Engineer: The target is Gfa-like protein, from Gammaproteobacteria.
Target sequence, numbered from its first residue: MPTTIKGRCLCGSVEFELEDRFENFYFCYCEQCRKVTGSSHASNAITDKHNLTWLKGDDLVVRFDHPEGSFSKVFCSRCGSGLPHESQNGTDLVVPVGSLDSAPSLSPTAQIFSAEKTKWFNEGISAPEYKGFKTIK
Starting nanobody, numbered the same way: DVQLVESGGGVVQPGGSLRLSCVASGYTFSEYPMGWYRQAPGKEREKVAHINLLGKTFYADSAKGRFTISRDESKNTVYLQMNSLRPEDTAAYYCRAGGGGYGNDYWGQGTLVTVSS

Folding the sequences together gives this model.
Amino acid sequence: MPTTIKGRCLCGSVEFELEDRFENFYFCYCEQCRKVTGSSHASNAITDKHNLTWLKGDDLVVRFDHPEGSFSKVFCSRCGSGLPHESQNGTDLVVPVGSLDSAPSLSPTAQIFSAEKTKWFNEGISAPEYKGFKTIK
Amino acid sequence: DVQLVESGGGVVQPGGSLRLSCVASGYTFSEYPMGWYRQAPGKEREKVAHINLLGKTFYADSAKGRFTISRDESKNTVYLQMNSLRPEDTAAYYCRAGGGGYGNDYWGQGTLVTVSS
């Protein structure tokens, strides 16, 4: 039996679970993914649409569908955290991997829309690493 | 435009085999994950097999051990080899090319498989 993975929003008002049976795992550098995350890319894993059980707070879940495209975002109405969403054709479940409490077994399978990657992403991964901020208690 | 054309369906007796083909045009085959779905009358369309961009394959429990998805990049073709066919495998079979919510999904017109004595 596949392992169950739990996930949640930042504030904890929304909780969910799914089985660890992802078929694709993308880093997407497109502009829409950068805007919706506020980051260099989105990290999304793909599974079937039936592989989602809301455990808590599904009444707080809000869906946005971009009016001019196939882009969708689902998030917690209280804290804004990205949450799993069903694709617009109703075939797939798109899961922001950062919303999961444990890592999926599938490693990232592709970087997509890499021509839209910002150059500050590459600069960032070359910057010095610190374990934390040195003065943090 | 991506276009997908399935072929290879037909009528076969229980225990028989069929090989379905899906020829893709308009995109290189390696740019999309590919899959096979089926829909029996009165039922929802269900995933049968999937092959991701790294070539890893995934199967529905109903297909494991009997069906094999494969691809031939030189022919821009994905295959579904179906062995040990059963009456419950009777359905229209559809080829899919799609990135899981990233861009459009492309579907073929379907090819009918009938398993009956």
């Amino acid at each position: 039996m596949p392992t169950t993975i739990k996930g949640r929003c930042l504030c904890g008002s929304v909780e969910f679970e799914l089985e660890d049976r992802f078929e694709n795992f993308y880093f997407c550098y497109c502009e829409q993914c950068r805007k919706v995350t506020g980051s260099s890319h989105a990290s999304n894993a793909i599974t079937d649409k039936h592989n989602l059980t809301w455990l808590k707070g599904d009444d707080l879940v809000v869906r946005f569908d971009h009016p001019e495209g196939s882009f969708s975002k689902v998030f917690c109405s209280r804290c804004g955290s990205g949450l799993p969403h069903e694709s617009q054709n109703g075939t797939d479940l798109v899961v922001p991997v950062g919303s999961l409490d444990s890592a999926p077994s599938l490693s990232p399978t592709a970087q997509i829309f890499s021509a839209e990657k910002t150059k500050w992403f590459n600069e960032g991964i070359s910057a010095p690493e610190y374990k934390g901020f040195k003065t943090i208690k | 435009d991506v276009q997908l054309v399935e072929s290879g369906g037909g009528v076969v007796q229980p225990g028989g085999s069929l090989r379905l083909s899906c020829v893709a045009s308009g995109y290189t085959f390696s740019e999309y994950p590919m899959g096979w779905y089926r829909q029996a009358p009165g039922k929802e369309r269900e995933k049968v097999a999937h092959i991701n961009l790294l070539g890893k394959t995934f199967y529905a429990d109903s297909a494991k051990g009997r069906f094999t998805i494969s691809r031939d990049e030189s022919k821009n073709t994905v295959y579904l080899q179906m062995n040990s066919l059963r009456p419950e495998d009777t359905a229209a079979y559809y080829c899919r090319a799609g990135g899981g919510g990233y861009g459009n999904d492309y579907w073929g017109q379907g090819t009918l498989v009938t398993v009956s004595s």
All structures here are predictions, and every change in binding comes from a model's scoring of those predicted interfaces, not from an experiment.

Engineer: The first mutant changes three residues of the binder's CDR3 loop at once: Gly99→Ile, Gly103→Leu and Asp105→Tyr. What happens?

Analyst: A large predicted loss, so the starting design remains the running best. There, the binder's Asp105 hydrogen-bonds to the target's Asn89, although it also sits near Asp92, which carries the same negative charge. Gly99 and Gly103 make only slight contact, with Tyr26 and Ser70. The mutant has no dependable predicted placement, so its new contacts can't be read. Losing the Asp105 hydrogen bond may contribute, but the three edits can't be separated.

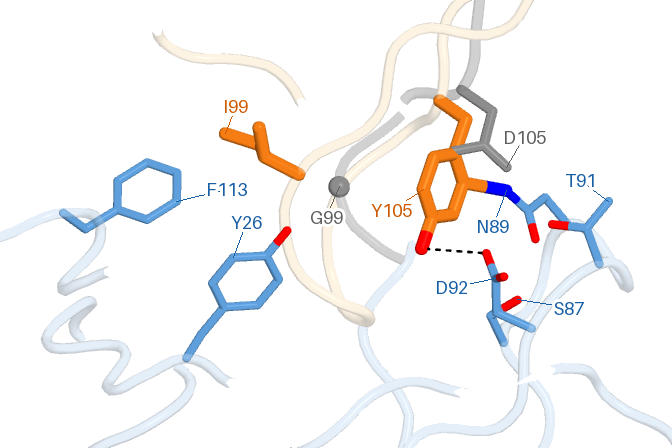
Asp105→Tyr and Gly99→Ile in close-up, with old side chains gray, new ones orange and target residues, among them Tyr26, Asn89 and Asp92, blue. Here and below, any dashes link polar atoms that lie close in one sampled model; some don't hold up in repeat predictions, and the text doesn't count them.

Engineer: Next is a single edit in the CDR2 loop, Leu53→Phe. Does the larger aromatic ring help?

Analyst: It ranks far worse, and the running best is unchanged. Leu53 only grazes the target's Tyr26 and Ala110, and the model finds no trustworthy position for Phe53. Such light contacts don't explain so large a drop.

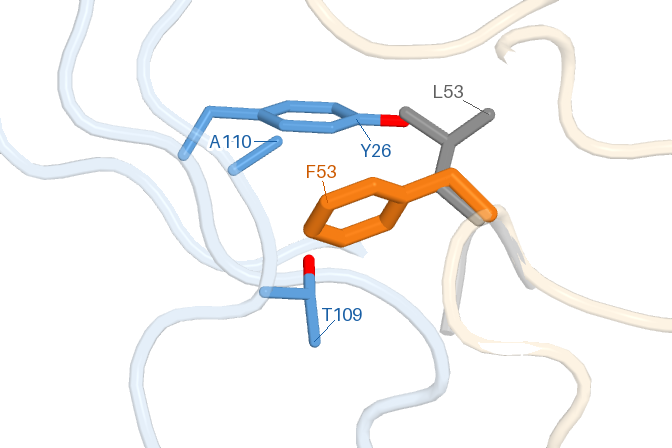
Close-up of Leu53→Phe, laid onto the earlier design's pose, with target residues Tyr26, Thr109 and Ala110.

Engineer: Now three edits together: Leu54→Ala in CDR2, with Gly99→Phe and Tyr102→Phe in CDR3. How does this mutant compare?

Analyst: Computed binding goes down, plainly though not drastically, and the running best stays. Leu54 packs against the target's Thr109, and the smaller Ala54 has no lasting contact. Phe99 does better than glycine, packing on Tyr26 and Ile112. Phe102 still packs on Tyr26, Cys28 and Ile112 and adds Cys33, Asn44 and Val94, but Tyr102's hydrogen bond to Asn44 is gone. Elsewhere, the binder's Lys47 gains a salt bridge with Asp92, and the backbone of Gly103 a hydrogen bond to Ser70. The lost contacts at 54 and 102 may outweigh these gains, but no single edit can be blamed.

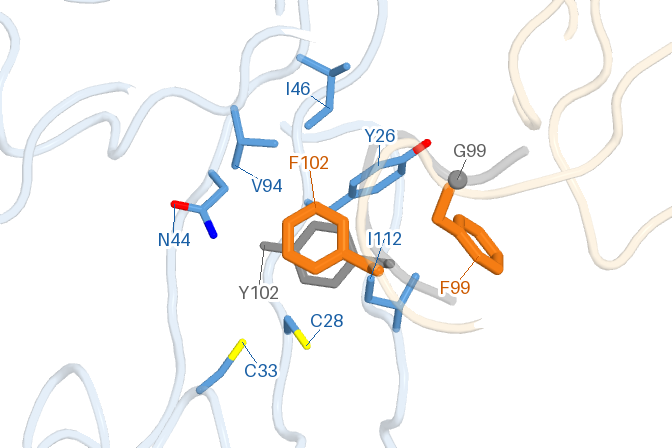
Close-up of Tyr102→Phe and Gly99→Phe, with target residues including Tyr26, Cys28, Asn44 and Ile112.

Engineer: Back to position 53 in CDR2, this time with Leu53→Ile, a side chain of the same size but a different branching. Is that tolerated?

Analyst: No, the predicted effect is strongly negative, and the edit is dropped. Leucine's slight touch on Tyr26 and Ala110 gives way to an isoleucine the model can't place reliably. Size and greasiness barely change here, so neither accounts for the result, and the contacts offer no other clue.

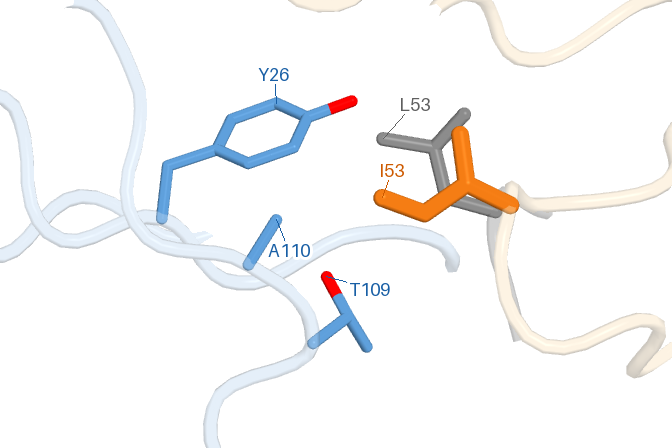
Close-up of Leu53→Ile beside target residues Tyr26, Thr109 and Ala110.

Engineer: In CDR1, Pro33→Ile swaps a rigid ring for a flexible greasy chain. What does the model say?

Analyst: It predicts a large loss, and the running best keeps its proline. Pro33 packs on the target's Asn24, whereas Ile33 gets no settled placement. Isoleucine is also nonpolar, so greasiness alone is evidently not enough; proline's stiffness may matter to the loop.

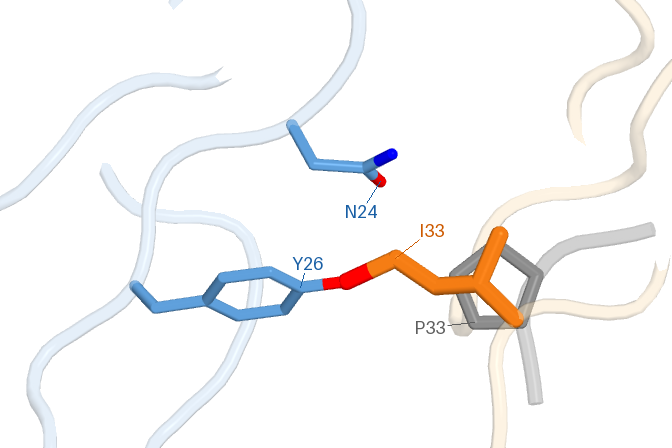
Close-up of Pro33→Ile, with target residues Asn24 and Tyr26.

Engineer: And Pro33→Thr at that same CDR1 position? Threonine is polar, and so is the neighboring Asn24.

Analyst: This mutant also ranks far worse and is set aside. Proline's packing on Asn24 is again replaced by a side chain with no reliable position, so a polar group gives no visible benefit. Like isoleucine, threonine lacks proline's ring, which fits the same tentative explanation.

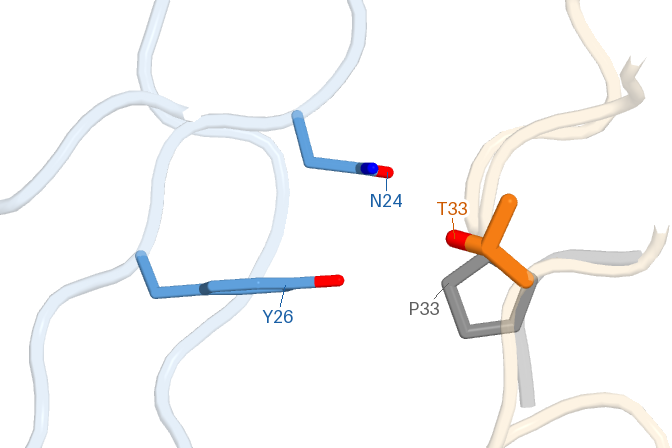
Close-up of Pro33→Thr, laid onto the earlier design's pose, with target residues Asn24 and Tyr26.

Engineer: What about Gly100→Phe, which puts a large aromatic side chain in the middle of CDR3?

Analyst: Computed binding is essentially unchanged, so the edit isn't carried forward. Gly100 lightly touches the target's Ile46, Asp92 and Val94; Phe100 touches Asn24, Ile46 and Asp92 just as lightly. The neighboring Tyr102 now packs on Ile46 as well. The big ring apparently finds no firm surface of its own, which would fit the flat result.

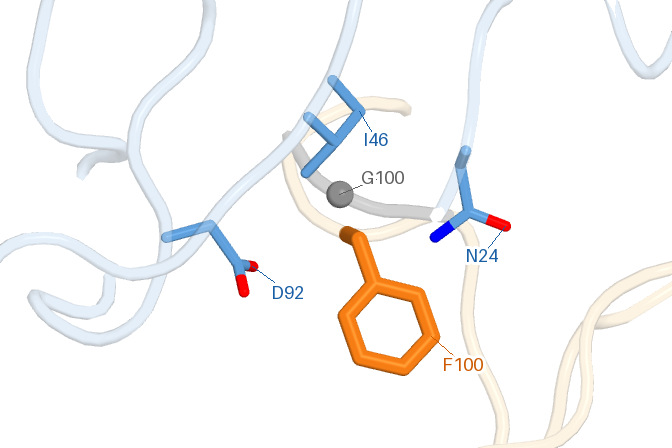
Close-up of Gly100→Phe, with target residues Asn24, Ile46 and Asp92.

Engineer: Another triple mutant: Phe58→Arg in CDR2, plus Gly99→Met and Asp105→Ile in CDR3. Could an arginine pair with the target's Glu23?

Analyst: If it could, the prediction doesn't show it: there is a large predicted loss, and the running best stands. Phe58 packs on Glu23, Gly99 brushes Tyr26, and Asp105 hydrogen-bonds to Asn89 close to the like-charged Asp92. None of the three replacements has a dependable placement. Isoleucine can't replace aspartate's side-chain hydrogen bond, which may be part of the cost, but the shares of the three edits remain unknown.

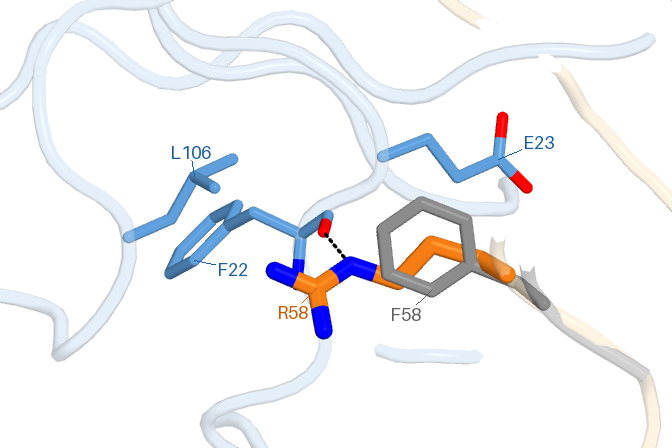
Close-up of Phe58→Arg, with target residues Phe22, Glu23 and Leu106.

Engineer: Asn52→Thr in CDR2 trades one small polar side chain for another. Is it a fair swap?

Analyst: Not by this prediction: the mutant ranks far worse, and asparagine stays. The side chain of Asn52 hydrogen-bonds to the backbone of the target's Glu23, and no trustworthy contact is seen for Thr52. Threonine is polar but shorter and has no amide, so it may not replace that bond.

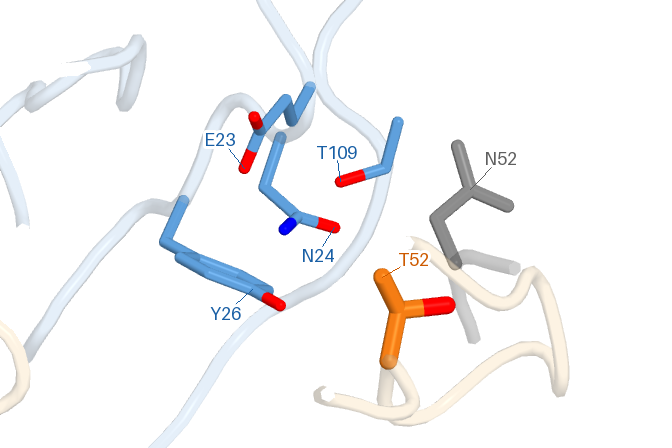
Close-up of Asn52→Thr, with target residues Glu23, Asn24, Tyr26 and Thr109.

Engineer: Leu54→Tyr, also in CDR2, adds a ring and a hydroxyl next to Thr109. Better or worse?

Analyst: Far worse, and the running best doesn't change. Leu54 packs on the target's Thr109; Tyr54 has no position the model can stand behind. The larger side chain may simply be too big for this spot.

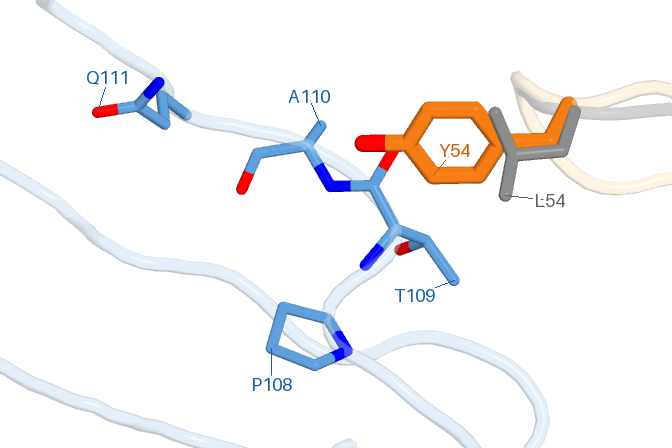
Close-up of Leu54→Tyr, laid onto the earlier design's pose, with target residues Pro108, Thr109, Ala110 and Gln111.

Engineer: Consider Gly99→Trp as a lone edit in CDR3. What does the largest aromatic side chain do there?

Analyst: It brings a predicted gain, and this mutant becomes the running best. Where Gly99 only skims the target's Tyr26, Trp99 packs on Tyr26, Ala110 and Ile112, and its backbone hydrogen-bonds to Tyr26. A broad aromatic surface against these mostly nonpolar neighbors is a likely reason.

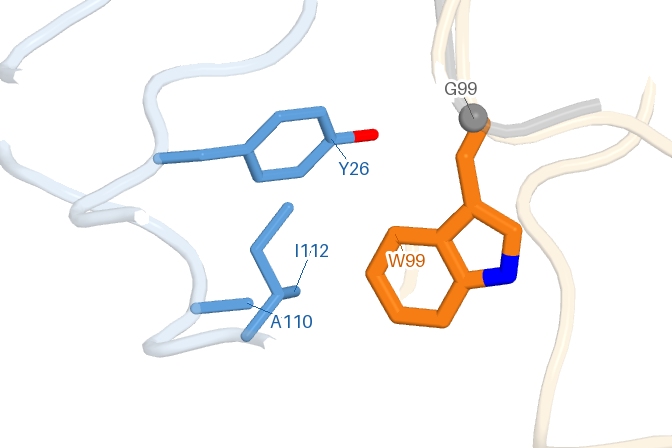
Close-up of Gly99→Trp, with target residues Tyr26, Ala110 and Ile112.

Engineer: With Trp99 in place, try Asn52→Phe in CDR2. Can packing stand in for the hydrogen bond?

Analyst: The predicted effect is strongly negative, and the Trp99 design remains the running best. Asn52's side-chain hydrogen bond to the backbone of Glu23 is something phenylalanine can't make, and Phe52 has no reliable placement to show packing instead. Losing that bond probably hurts.

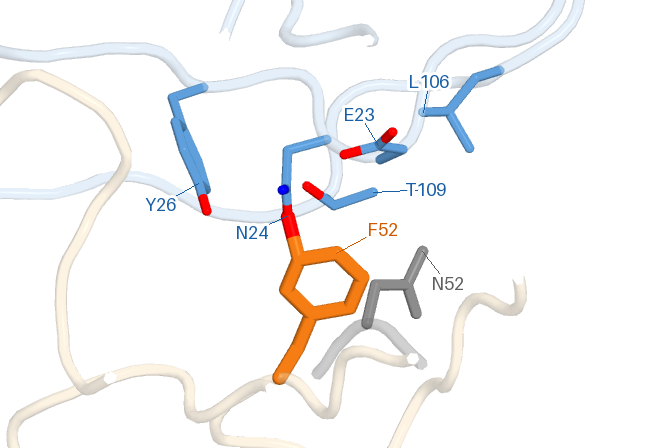
Close-up of Asn52→Phe, with target residues Glu23, Asn24, Tyr26, Leu106 and Thr109.

Engineer: Leu54→Phe keeps CDR2 position 54 greasy but makes it aromatic, without tyrosine's hydroxyl. Does that work?

Analyst: Computed binding goes down sharply, so leucine stays. Its packing on the target's Thr109 is replaced by a phenylalanine with no settled position. As with tyrosine, bulk is the plausible problem.

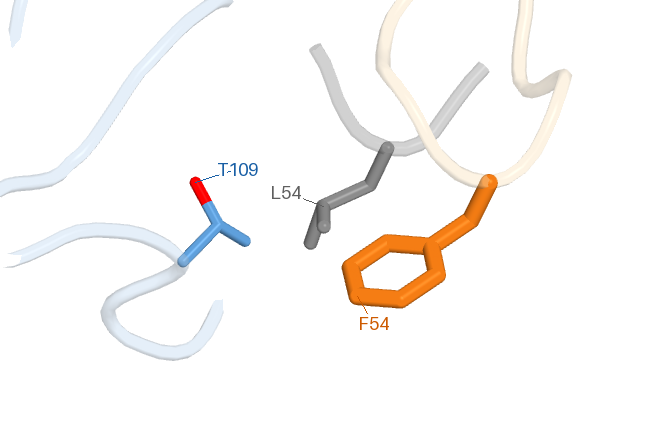
Close-up of Leu54→Phe, with target residue Thr109.

Engineer: Phe58→Leu goes the other way in CDR2, from an aromatic ring to a smaller greasy side chain. What follows?

Analyst: The mutant ranks better and becomes the running best, now carrying Trp99 and Leu58. Phe58 packs on the target's Phe22 and Glu23; Leu58 keeps both and adds Arg21. In CDR3, the backbone of Gly101 also gains a hydrogen bond to Asp92. The smaller side chain may fit more closely here.

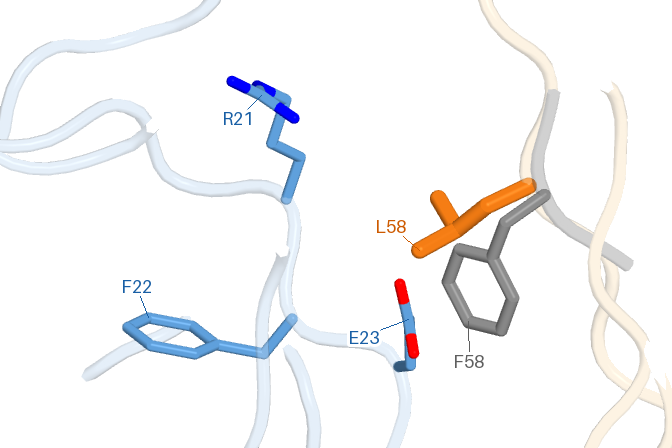
Close-up of Phe58→Leu, with target residues Arg21, Phe22 and Glu23.

Engineer: On that design, three edits arrive together: Gly55→Asp and Lys56→Gln in CDR2, and Trp99→Tyr in CDR3. Where does this land?

Analyst: A further predicted gain makes this mutant the running best. Tyr99 keeps what Trp99 has: packing on the target's Tyr26 and Ile112, and a backbone hydrogen bond to Tyr26. Gln56 touches Thr109 as well as Leu106, both lightly, while position 55 has no steady contact before or after. Leu58 loses its packing on Phe22. These small shifts don't explain the gain, and it can't be assigned to any one edit.

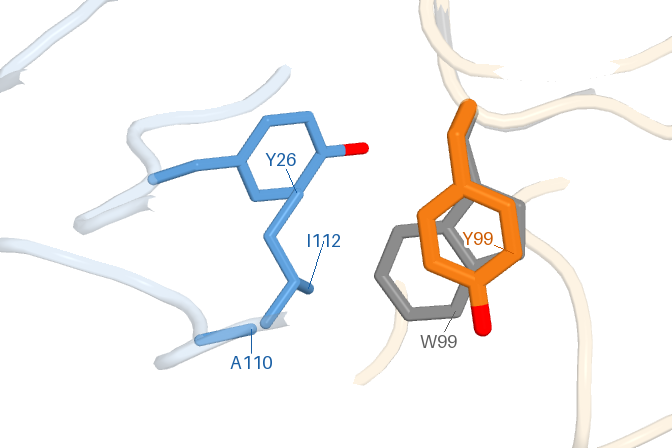
Close-up of Trp99→Tyr, with target residues Tyr26, Ala110 and Ile112.

Engineer: Which design is best overall, and how far has it come?

Analyst: That last mutant, with Asp55, Gln56, Leu58 and Tyr99. It is predicted to bind far better than the starting design, though whether it truly binds is unknown.
Best design: DVQLVESGGGVVQPGGSLRLSCVASGYTFSEYPMGWYRQAPGKEREKVAHINLLDQTLYADSAKGRFTISRDESKNTVYLQMNSLRPEDTAAYYCRAGYGGYGNDYWGQGTLVTVSS

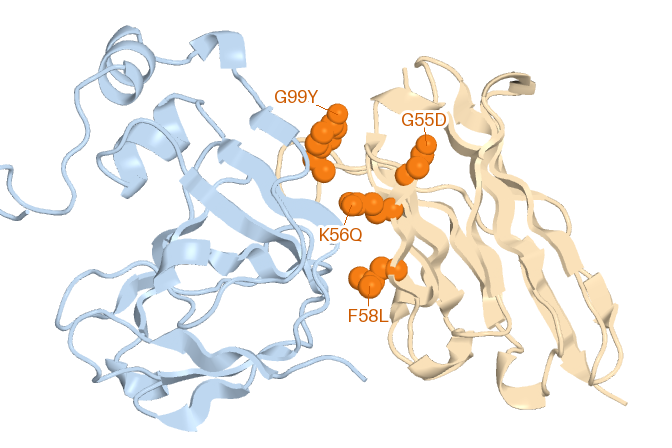
The whole complex, target in pale blue and binder in pale orange, with the side chains that differ from the start as orange spheres.

Engineer: So what does this target want from a binder?

Analyst: The predictions favor an aromatic side chain at 99, over the target's Tyr26 and Ile112. Tryptophan gains there alone, and tyrosine within a winning group; phenylalanine, isoleucine and methionine appear only in losing groups, so they aren't settled. Tyr102 is worth keeping for its packing and its hydrogen bond to Asn44, though its one replacement came with other edits.

In CDR2, position 58 favors leucine over phenylalanine, and arginine is untested alone. Position 54 favors leucine: aromatics lose heavily, and alanine loses its contact in a mixed mutant. Asn52 should stay, since neither threonine nor phenylalanine replaces it. Leave Leu53 and Pro33 alone too, even though their contacts look modest.

Charge matters at the edges. In the best design, the binder's Lys47 pairs with Glu23, Arg96 with Asp92, and Glu44 with Lys49; none of these was varied. Asp105 holds Asn89 despite sitting near Asp92, and both mutants that replace it lose, though always alongside other edits. The predictions advise against bulk at 54, against giving up the polar contact at 52, and against assuming that a lightly touching residue is free to change.